The target was a HicB family antitoxin from a Streptococcus type II toxin-antitoxin system.

Target sequence: MMLKAYPAIFHKEINGYWVEVPEFAGGTQGGNFEEAMMNAQEFLQAILETHQKEGITWPNPSDMEQKSCTDSSANLVKVEVHENQLKL

Starting nanobody, numbered sequentially along the chain: QVQLVESGGGSVQPGESLRLSCQASGRDFSELTMAWYRQAPGKQRELVARILSPDRIKYGDSAWGRFTISRDNTRNTVYLQMTSLNVEDTAVYYCNGWIYELGDEPTLHFYWGRGTQVTVSS

Folding the sequences together gives this model.
């Protein structure tokens, strides 16, 4: 079982969080941190499953560090994805 | 129903440049993350570049310093400017668009064009 983790930037907003996943030039959101984390995990699961089903090269998680965050209210989080769920 | 149509492919010699275009229709283009992928003979399809906005771009390893992705939301078009082409860049180039929609049943929509051939040979 291989666990992969992708960097995600959680931007605090007035109404919750906007989650940027740089590897995919996009992301998701949530009304609080826990919801945003759950949505980000589900987004990553879905997009990686699509890559596997389509026979597309999986993107490698980047070496992104906190210094890449220009927004001081944003937090870099490594969002985990379980490979065995990608073998549908 | 989203349709993505690529153009601009062709045959060139090493060192030359090409510009690929992909026009989207069937939903609001500005909400899609757009991308170019490529597939060389015998290889998996791989990312060349993705773009949501000028500040949110991801390049694949194959594009390193030679390719530029851009988009024009008024024309519903994404571009790939390729320079310094070499034989290893020979592949079918595919336009891609995606959006992850939240709601009662969150859904990833992942759209493909039919591809345009780029051939680099002397």
């Amino acid at each position: 079982m291989m666990l992969k983790a992708y960097p995600a930037i959680f931007h605090k907003e007035i109404n919750g969080y906007w989650v940027e996943v740089p590897e995919f030039a996009g992301g998701t959101q949530g009304g609080n941190f826990e919801e945003a984390m759950m949505n980000a995990q589900e987004f990553l699961q879905a997009i990686l499953e699509t890559h596997q089903k389509e026979g597309i090269t999986w993107p490698n998680p980047s070496d992104m560090e906190q210094k890449s965050c220009t927004d001081s209210s944003a937090n870099l989080v490594k969002v985990e994805v379980h490979e065995n769920q990608l073998k549908l | 129903q989203v349709q993505l149509v690529e153009s601009g492919g062709g045959s060139v010699q090493p060192g030359e440049s090409l510009r690929l275009s992909c026009q989207a229709s069937g939903r609001d283009f500005s909400e899609l993350t757009m991308a170019w992928y490529r597939q060389a003979p015998g290889k998996q399809r791989e990312l060349v570049a993705r773009i949501l906005s000028p500040d949110r771009i991801k390049y694949g390893d194959s594009a390193w310093g030679r390719f530029t992705i851009s988009r024009d939301n008024t024309r519903n078009t994404v571009y790939l400017q390729m320079t310094s082409l070499n034989v290893e860049d020979t592949a079918v180039y595919y336009c891609n668009g995606w959006i992850y929609e939240l709601g009662d049943e969150p859904t990833l929509h992942f759209y493909w064009g039919r591809g345009t051939q780029v051939t680099v040979s002397s």

All structures and outcomes were computed predictions, and nothing was measured in a laboratory.

## Design 1: L52I and L102F

Combining L52I in CDR2 with L102F in CDR3 greatly reduced predicted binding relative to the starting nanobody. Binder Leu52 had only grazed target Ala25 and Gly26, while Leu102 had rested against target Gln29 and Asn39. The model could not place the mutant reliably, leaving it unclear whether the shifted branch or the bulkier ring was responsible.

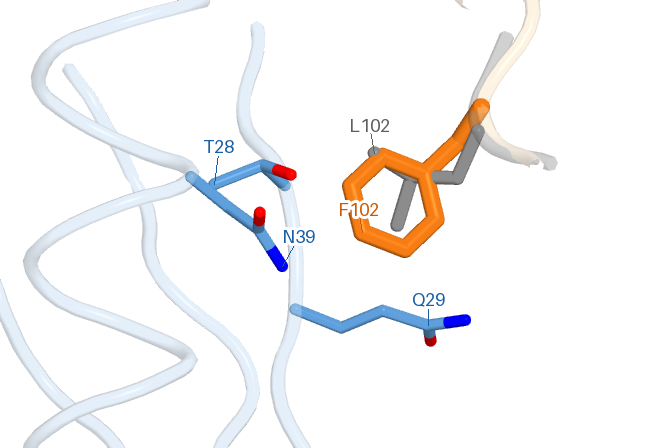
L102F near target Thr28, Gln29 and Asn39, with the old side chain gray, the new one orange and target residues blue. Dashes in these pictures mark polar contacts in a single prediction; some don't hold up in repeat predictions, and the text doesn't count them.

## Design 2: D55E and W98F

With D55E and W98F, predicted binding was essentially unchanged. CDR2 position 55 made no lasting target contact with either acidic side chain. In CDR3, Trp98 had lain against target Phe24, Gly26, Phe43 and Ile47, and Phe98 kept all but the glycine. A smaller aromatic ring apparently sufficed for this hydrophobic patch. The starting nanobody remained the running best.

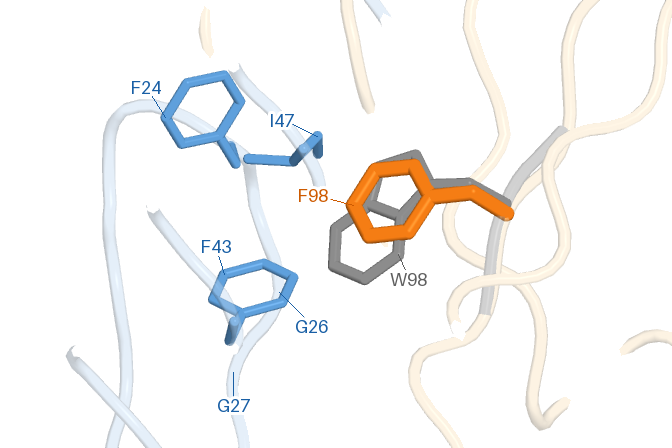
W98F beside target Phe24, Gly26, Phe43 and Ile47.

## Design 3: I51F and F110L

The I51F and F110L mutant was far less likely to bind, by the model, and had no dependable placement. CDR2 Ile51 had hardly reached target Ala25, whereas CDR3 Phe110 had covered Ile47, Thr50 and His51 on the target helix. Leucine may have covered that surface poorly, or a ring at 51 may have disturbed the nanobody itself.

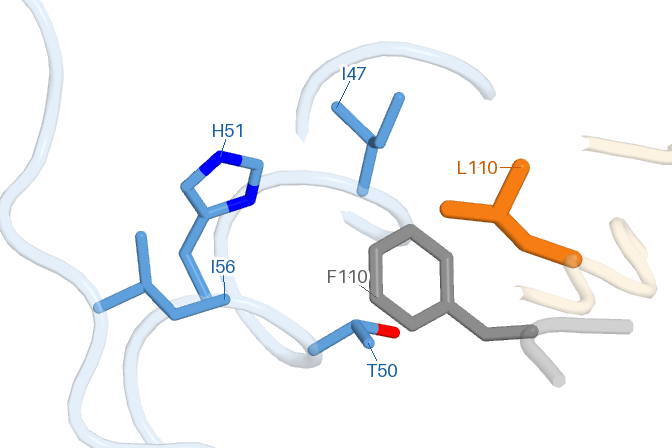
F110L with target Ile47, Thr50, His51 and Ile56.

## Design 4: T33V and W98F

Pairing T33V in CDR1 with W98F left predicted binding about the same. Binder Val33 still touched target Ala25 but lacked the hydroxyl with which threonine had hydrogen-bonded to its backbone. Binder Phe98 retained target Phe43 and Ile47, and binder Arg50 lost its hydrogen bond to the backbone of target Glu23. Neither bond appeared essential here, and the running best stood.

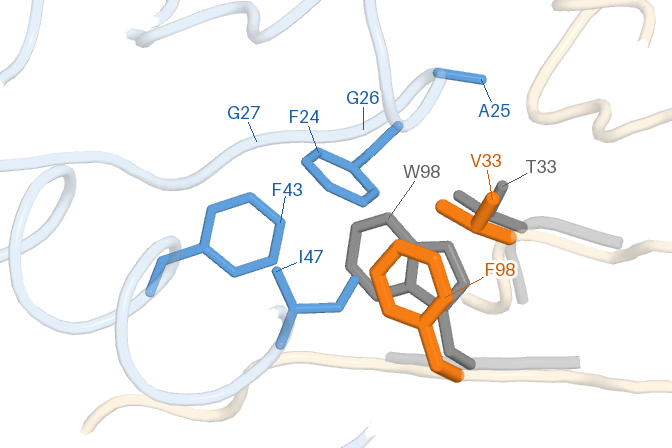
W98F and T33V near target Phe24, Ala25, Phe43 and Ile47.

## Design 5: L52V and Y100H

Predicted binding fell sharply with L52V and Y100H. CDR3 Tyr100 had leaned on target Phe43, and histidine offered a smaller, more polar ring for that nonpolar partner. Valine shortened binder residue 52, already in marginal contact. Either change might have mattered, but the modelled complex was too uncertain to tell.

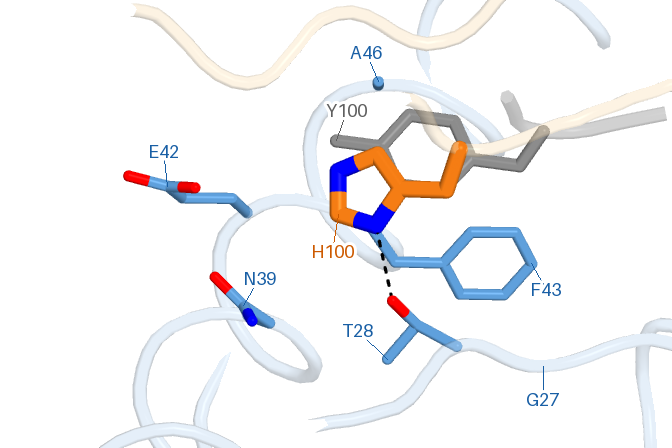
Y100H near target Asn39, Glu42, Phe43 and Ala46.

## Design 6: T33S and Y100F

T33S together with Y100F made no appreciable difference to predicted binding. Binder Ser33 preserved the hydrogen bond to the target Ala25 backbone while giving up threonine's nonpolar contact. Binder Phe100 kept target Phe43 and added Thr28 and Glu42, although binder Arg45 and Arg50 each lost a hydrogen bond. The tyrosine hydroxyl therefore seemed dispensable. Neither mutation was kept.

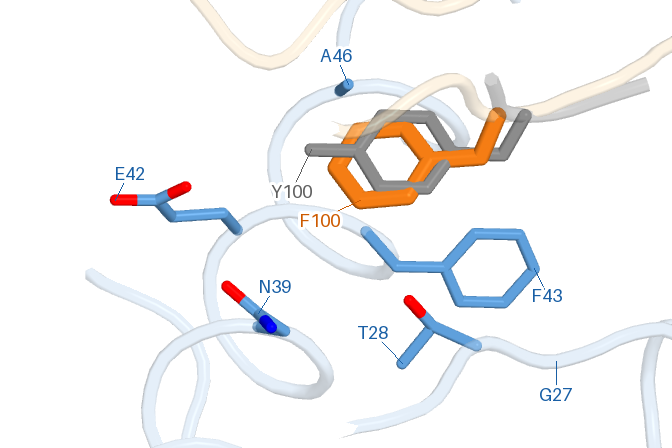
Y100F among target Thr28, Glu42 and Phe43.

## Design 7: R50Q and W98Y

The combination of R50Q and W98Y improved predicted binding. In CDR2, Gln50 stayed against target Phe24 and Ala25 but lacked arginine's hydrogen bond to the Glu23 backbone. Binder Tyr98 maintained contact with target Phe43 and Ile47 and gained a hydrogen bond to the Phe24 backbone.

Tyrosine plausibly suited this site because its ring could cover hydrophobic side chains while its hydroxyl satisfied a backbone group, which phenylalanine could not do. Its contribution was not separated from that of Gln50, however. Both mutations were carried forward in the new running best.

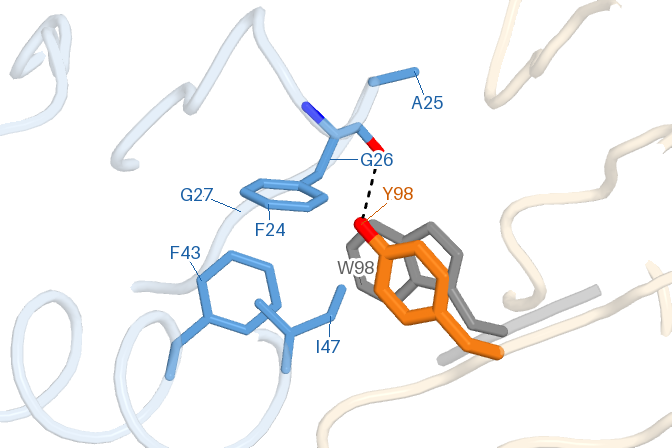
W98Y with target Phe24, Ala25, Phe43 and Ile47.

## Design 8: Y100P and P106R

Introducing Y100P and P106R into CDR3 strongly reduced predicted binding. Binder Arg106 formed a salt bridge with target Glu42, which proline had only brushed. Meanwhile, binder Pro100 kept target Phe43 but lost Glu42, and binder Leu102 moved from target Gln29 and Asn39 to Glu42 and Phe43. Proline restricts the backbone, so removing one and adding another probably reshaped the loop at a cost the salt bridge could not repay.

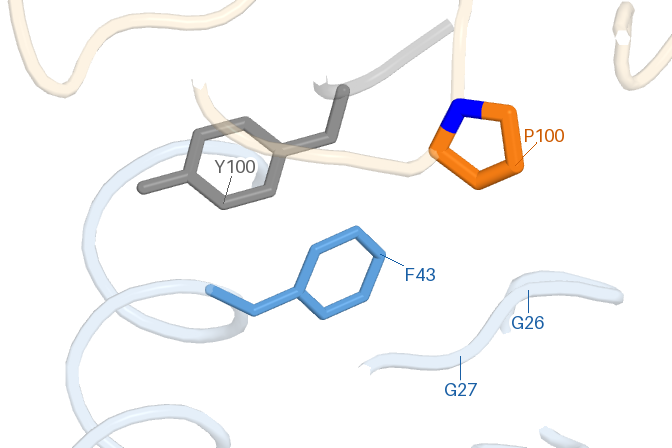
Y100P near target Gly26, Gly27 and Phe43, with the old binder laid onto the new pose.

## Design 9: Q50W and Y98G

By the model, Q50W with Y98G made binding much less likely, and no credible complex emerged. Glycine at binder position 98 removed both the ring that met target Phe43 and Ile47 and the hydroxyl that bonded to Phe24. Tryptophan at binder position 50 might also have crowded target Phe24 and Ala25, where glutamine had fitted.

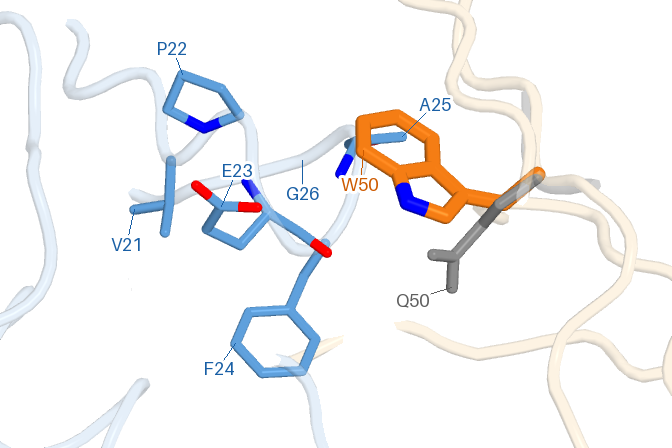
Q50W near target Glu23, Phe24 and Ala25, with the variant laid onto the earlier design's pose.

## Design 10: R56K and Y100L

A large drop in predicted binding followed R56K and Y100L. In the running best, CDR2 Arg56 only skimmed target Trp18, Glu20 and Ala25, and lysine preserved its charge. Leucine replaced the flat binder ring that had met target Glu42 and Phe43. That seemed the likelier cause, although the mutant's uncertain placement prevented a firm assignment.

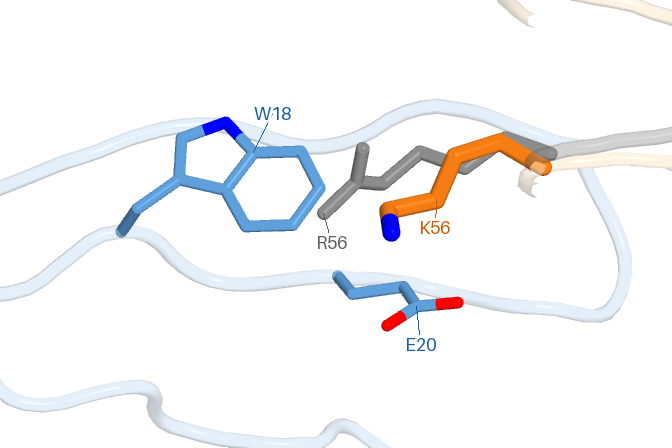
R56K beside target Trp18 and Glu20.

## Design 11: Y98V and L108M

Y98V and L108M, both in CDR3, left predicted binding greatly reduced and the complex poorly defined. Valine was hydrophobic but much shorter than binder Tyr98, with no hydroxyl for the target Phe24 backbone. Methionine substituted a longer, more flexible chain for binder Leu108, which had nestled against target Ala46 and Ile47. Hydrophobicity alone was apparently insufficient along this helix.

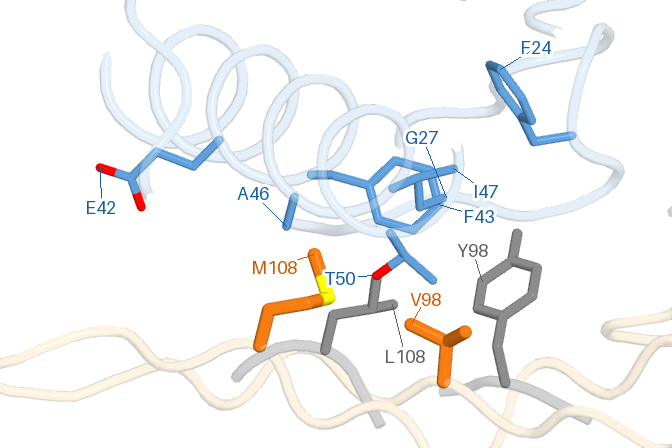
L108M and Y98V near target Phe24, Phe43, Ala46 and Ile47.

## Design 12: I51T and K58G

The CDR2 mutations I51T and K58G made the nanobody far less likely to bind, by the model. Binder residue 51 remained at the fringe of target Ala25, but Gly58 lost lysine's salt bridge to target Glu23. A new hydrogen bond from binder Gln50 to the Glu23 backbone did not compensate. The charge pair probably mattered, though both mutations could also have loosened the nanobody's own structure.

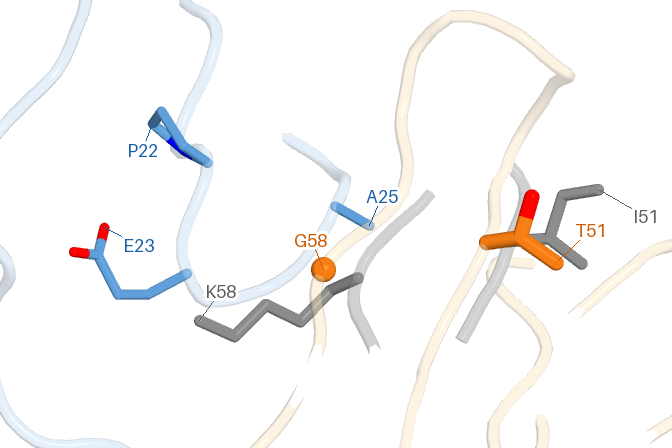
K58G and I51T near target Pro22, Glu23 and Ala25.

## Design 13: L52I and L108F

When L52I was combined with L108F, predicted binding declined steeply and the model found no convincing arrangement. Binder Leu52 had lightly touched target Trp18, Ala25 and Gly26. A rigid ring at binder position 108 may have fitted poorly against target Ala46 and Ile47, but L52I had also accompanied a large loss in design 1, so either mutation could have been responsible.

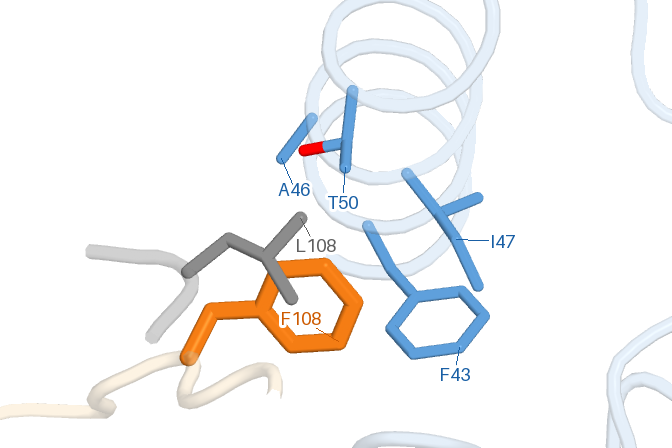
L108F beside target Phe43, Ala46, Ile47 and Thr50.

## Design 14: L102S and L108W

Predicted binding was much reduced by L102S with L108W, and the binder's position could not be established. Serine removed most of the side chain with which binder Leu102 had met target Gln29 and Asn39. Tryptophan added considerable bulk where binder Leu108 had met target Ala46 and Ile47. A gap at one site or crowding at the other could have explained the loss.

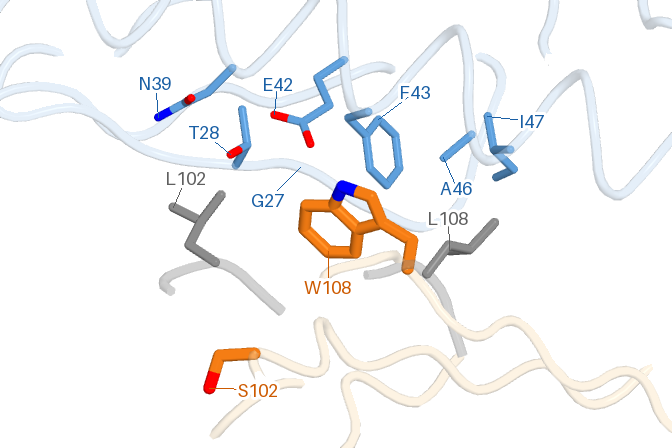
L108W and L102S near target Asn39, Phe43, Ala46 and Ile47.

## Design 15: I57Y and Y100E

With I57Y and Y100E, binding became far less likely in the model, which gave no trustworthy complex. CDR2 Ile57 had scarcely contacted target Ala25. Glutamate at binder position 100 replaced an aromatic ring with a negative charge beside target Glu42 and Phe43, plausibly adding repulsion while removing nonpolar contact. The effect of binder Tyr57 remained unknown.

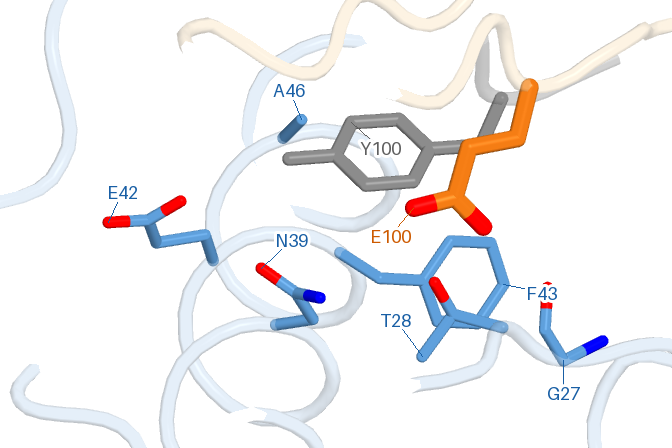
Y100E near target Glu42 and Phe43, with the variant laid onto the earlier design's pose.

## Design 16: R56G and Y98I

R56G and Y98I together caused a severe reduction in predicted binding, with no reliable binding mode. Glycine removed the binder's positive charge near target Glu20 and increased backbone flexibility. Isoleucine, like valine earlier, could reproduce neither the flat face of binder Tyr98 nor its hydrogen bond to target Phe24. This was consistent with an aromatic preference at 98, without isolating it.

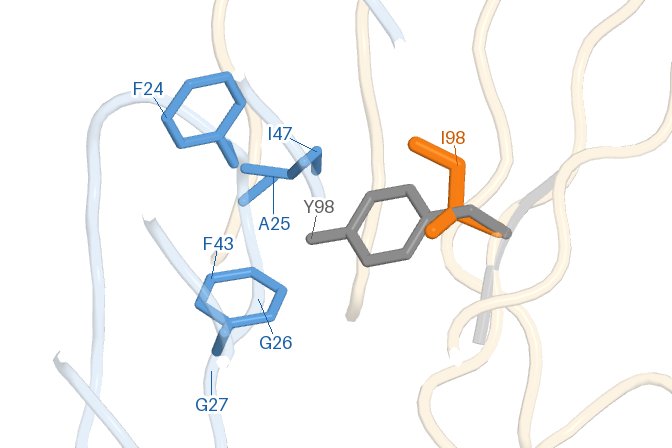
Y98I near target Phe24, Phe43 and Ile47, with the variant laid onto the earlier design's pose.

## Design 17: T33S and L52W

The nanobody carrying T33S and L52W was more likely to bind, by the model. Binder Ser33 retained the hydrogen bond to the target Ala25 backbone. Where leucine had made only glancing contact, binder Trp52 lay against target Trp18, Ala25, Gly26 and Gly27. Elsewhere, binder Phe110 gained contact with target Glu54, while binder Arg45 lost its backbone hydrogen bond to target Thr57.

Glycines leave a strand's surface open, and the broad indole ring probably covered it better than leucine could. T33S had been part of a neutral pair in design 6, which pointed toward Trp52, although the smaller serine may have helped accommodate it. Both mutations entered the running best.

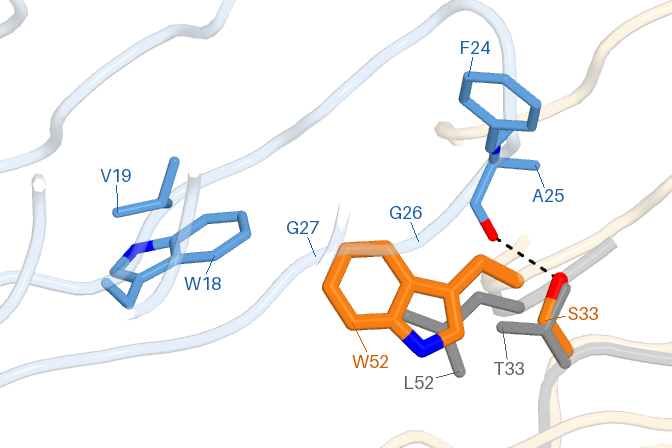
L52W and T33S with target Trp18, Ala25, Gly26 and Gly27.

## Design 18: S33Y and Y100N

Adding S33Y and Y100N greatly reduced predicted binding and left the complex unresolved. Binder Ser33 had been close enough to hydrogen-bond to the target Ala25 backbone, so tyrosine may have been too large there. Asparagine also removed the binder ring that had rested on target Phe43.

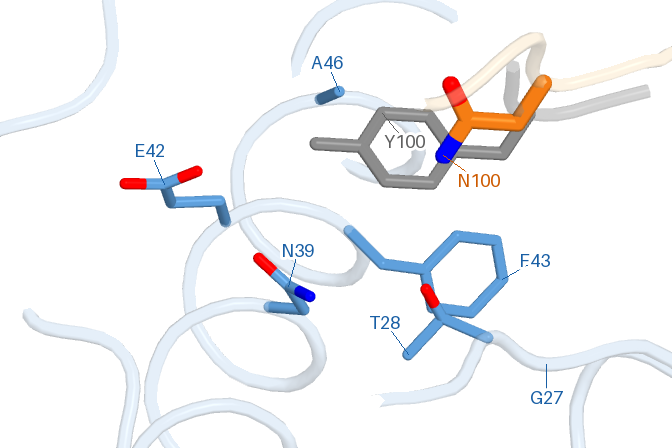
Y100N near target Glu42 and Phe43, with the variant laid onto the earlier design's pose.

## Design 19: Y100N and L108I

For Y100N paired with L108I, the model found binding much less likely. Binder Asn100 left target Phe43, touching Gly26 and hydrogen-bonding to the Gly27 backbone instead. Binder Ile108 kept target Ala46 and Ile47, reached Phe43 and made a backbone hydrogen bond to Thr50, while binder Leu102 lost target Asn39. The new hydrogen bonds apparently could not replace the aromatic contact, though isoleucine's altered shape may also have contributed.

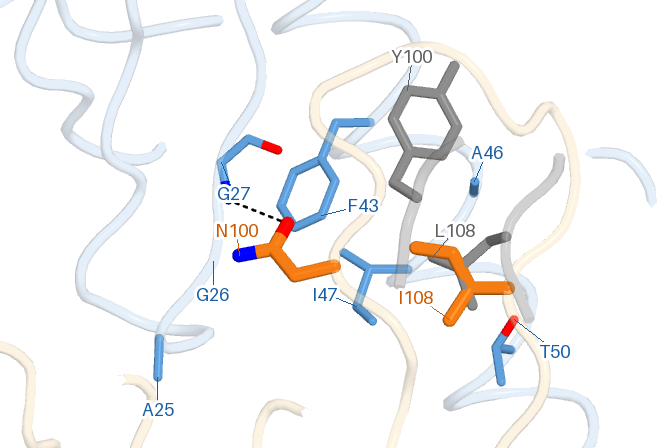
L108I and Y100N near target Gly27, Phe43, Ile47 and Thr50.

## The final nanobody and the target's preferences

The overall best was design 17, carrying T33S, R50Q, L52W and W98Y. Its predicted binding was greatly improved over the start, and its modelled interface was moderately confident.

Final sequence: QVQLVESGGGSVQPGESLRLSCQASGRDFSELSMAWYRQAPGKQRELVAQIWSPDRIKYGDSAWGRFTISRDNTRNTVYLQMTSLNVEDTAVYYCNGYIYELGDEPTLHFYWGRGTQVTVSS

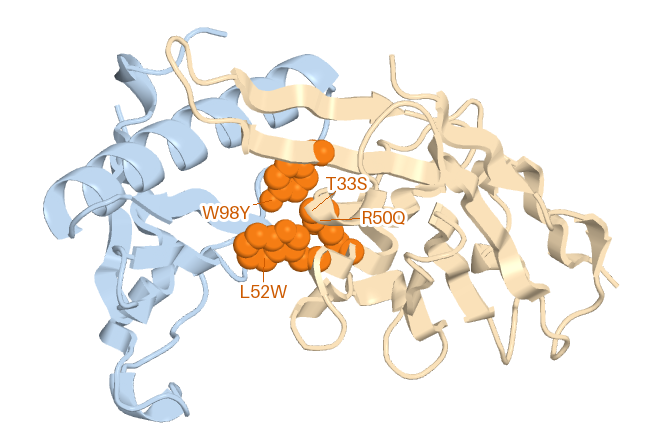
The final complex, with the target pale blue, the binder pale orange and side chains that differ from the start shown as orange spheres.

The predictions favored aromatic coverage of the target's strand and neighboring helix. On the binder, this meant tryptophan at 52 over target Trp18 and Ala25 through Gly27, tyrosine at 98 joining target Phe43 and Ile47 to the Phe24 backbone, and tyrosine or phenylalanine at 100 against Phe43. Leucines at 102 and 108 and phenylalanine at 110 extended the contact from target Gln29 and Asn39 along the helix to Glu54.

Around this center, the favored binder had a small residue at 33 and glutamine at 50, both beside target Ala25. Binder Arg56 and Lys58 supplied positive charges for target Glu20 and Glu23, while framework Tyr37 and Trp112 met target Ile56.

The predictions disfavored designs with nonaromatic residues at 98 or 100, bulk at 33, isoleucine or valine at 52, or replacements at 102, 108 or 110, as well as those that removed Arg56 or Lys58. Because every mutation came with a partner, these preferences remained inferences, best supported at 98 and 100. New salt bridges or hydrogen bonds did not rescue predicted binding when the ring at 100 was lost.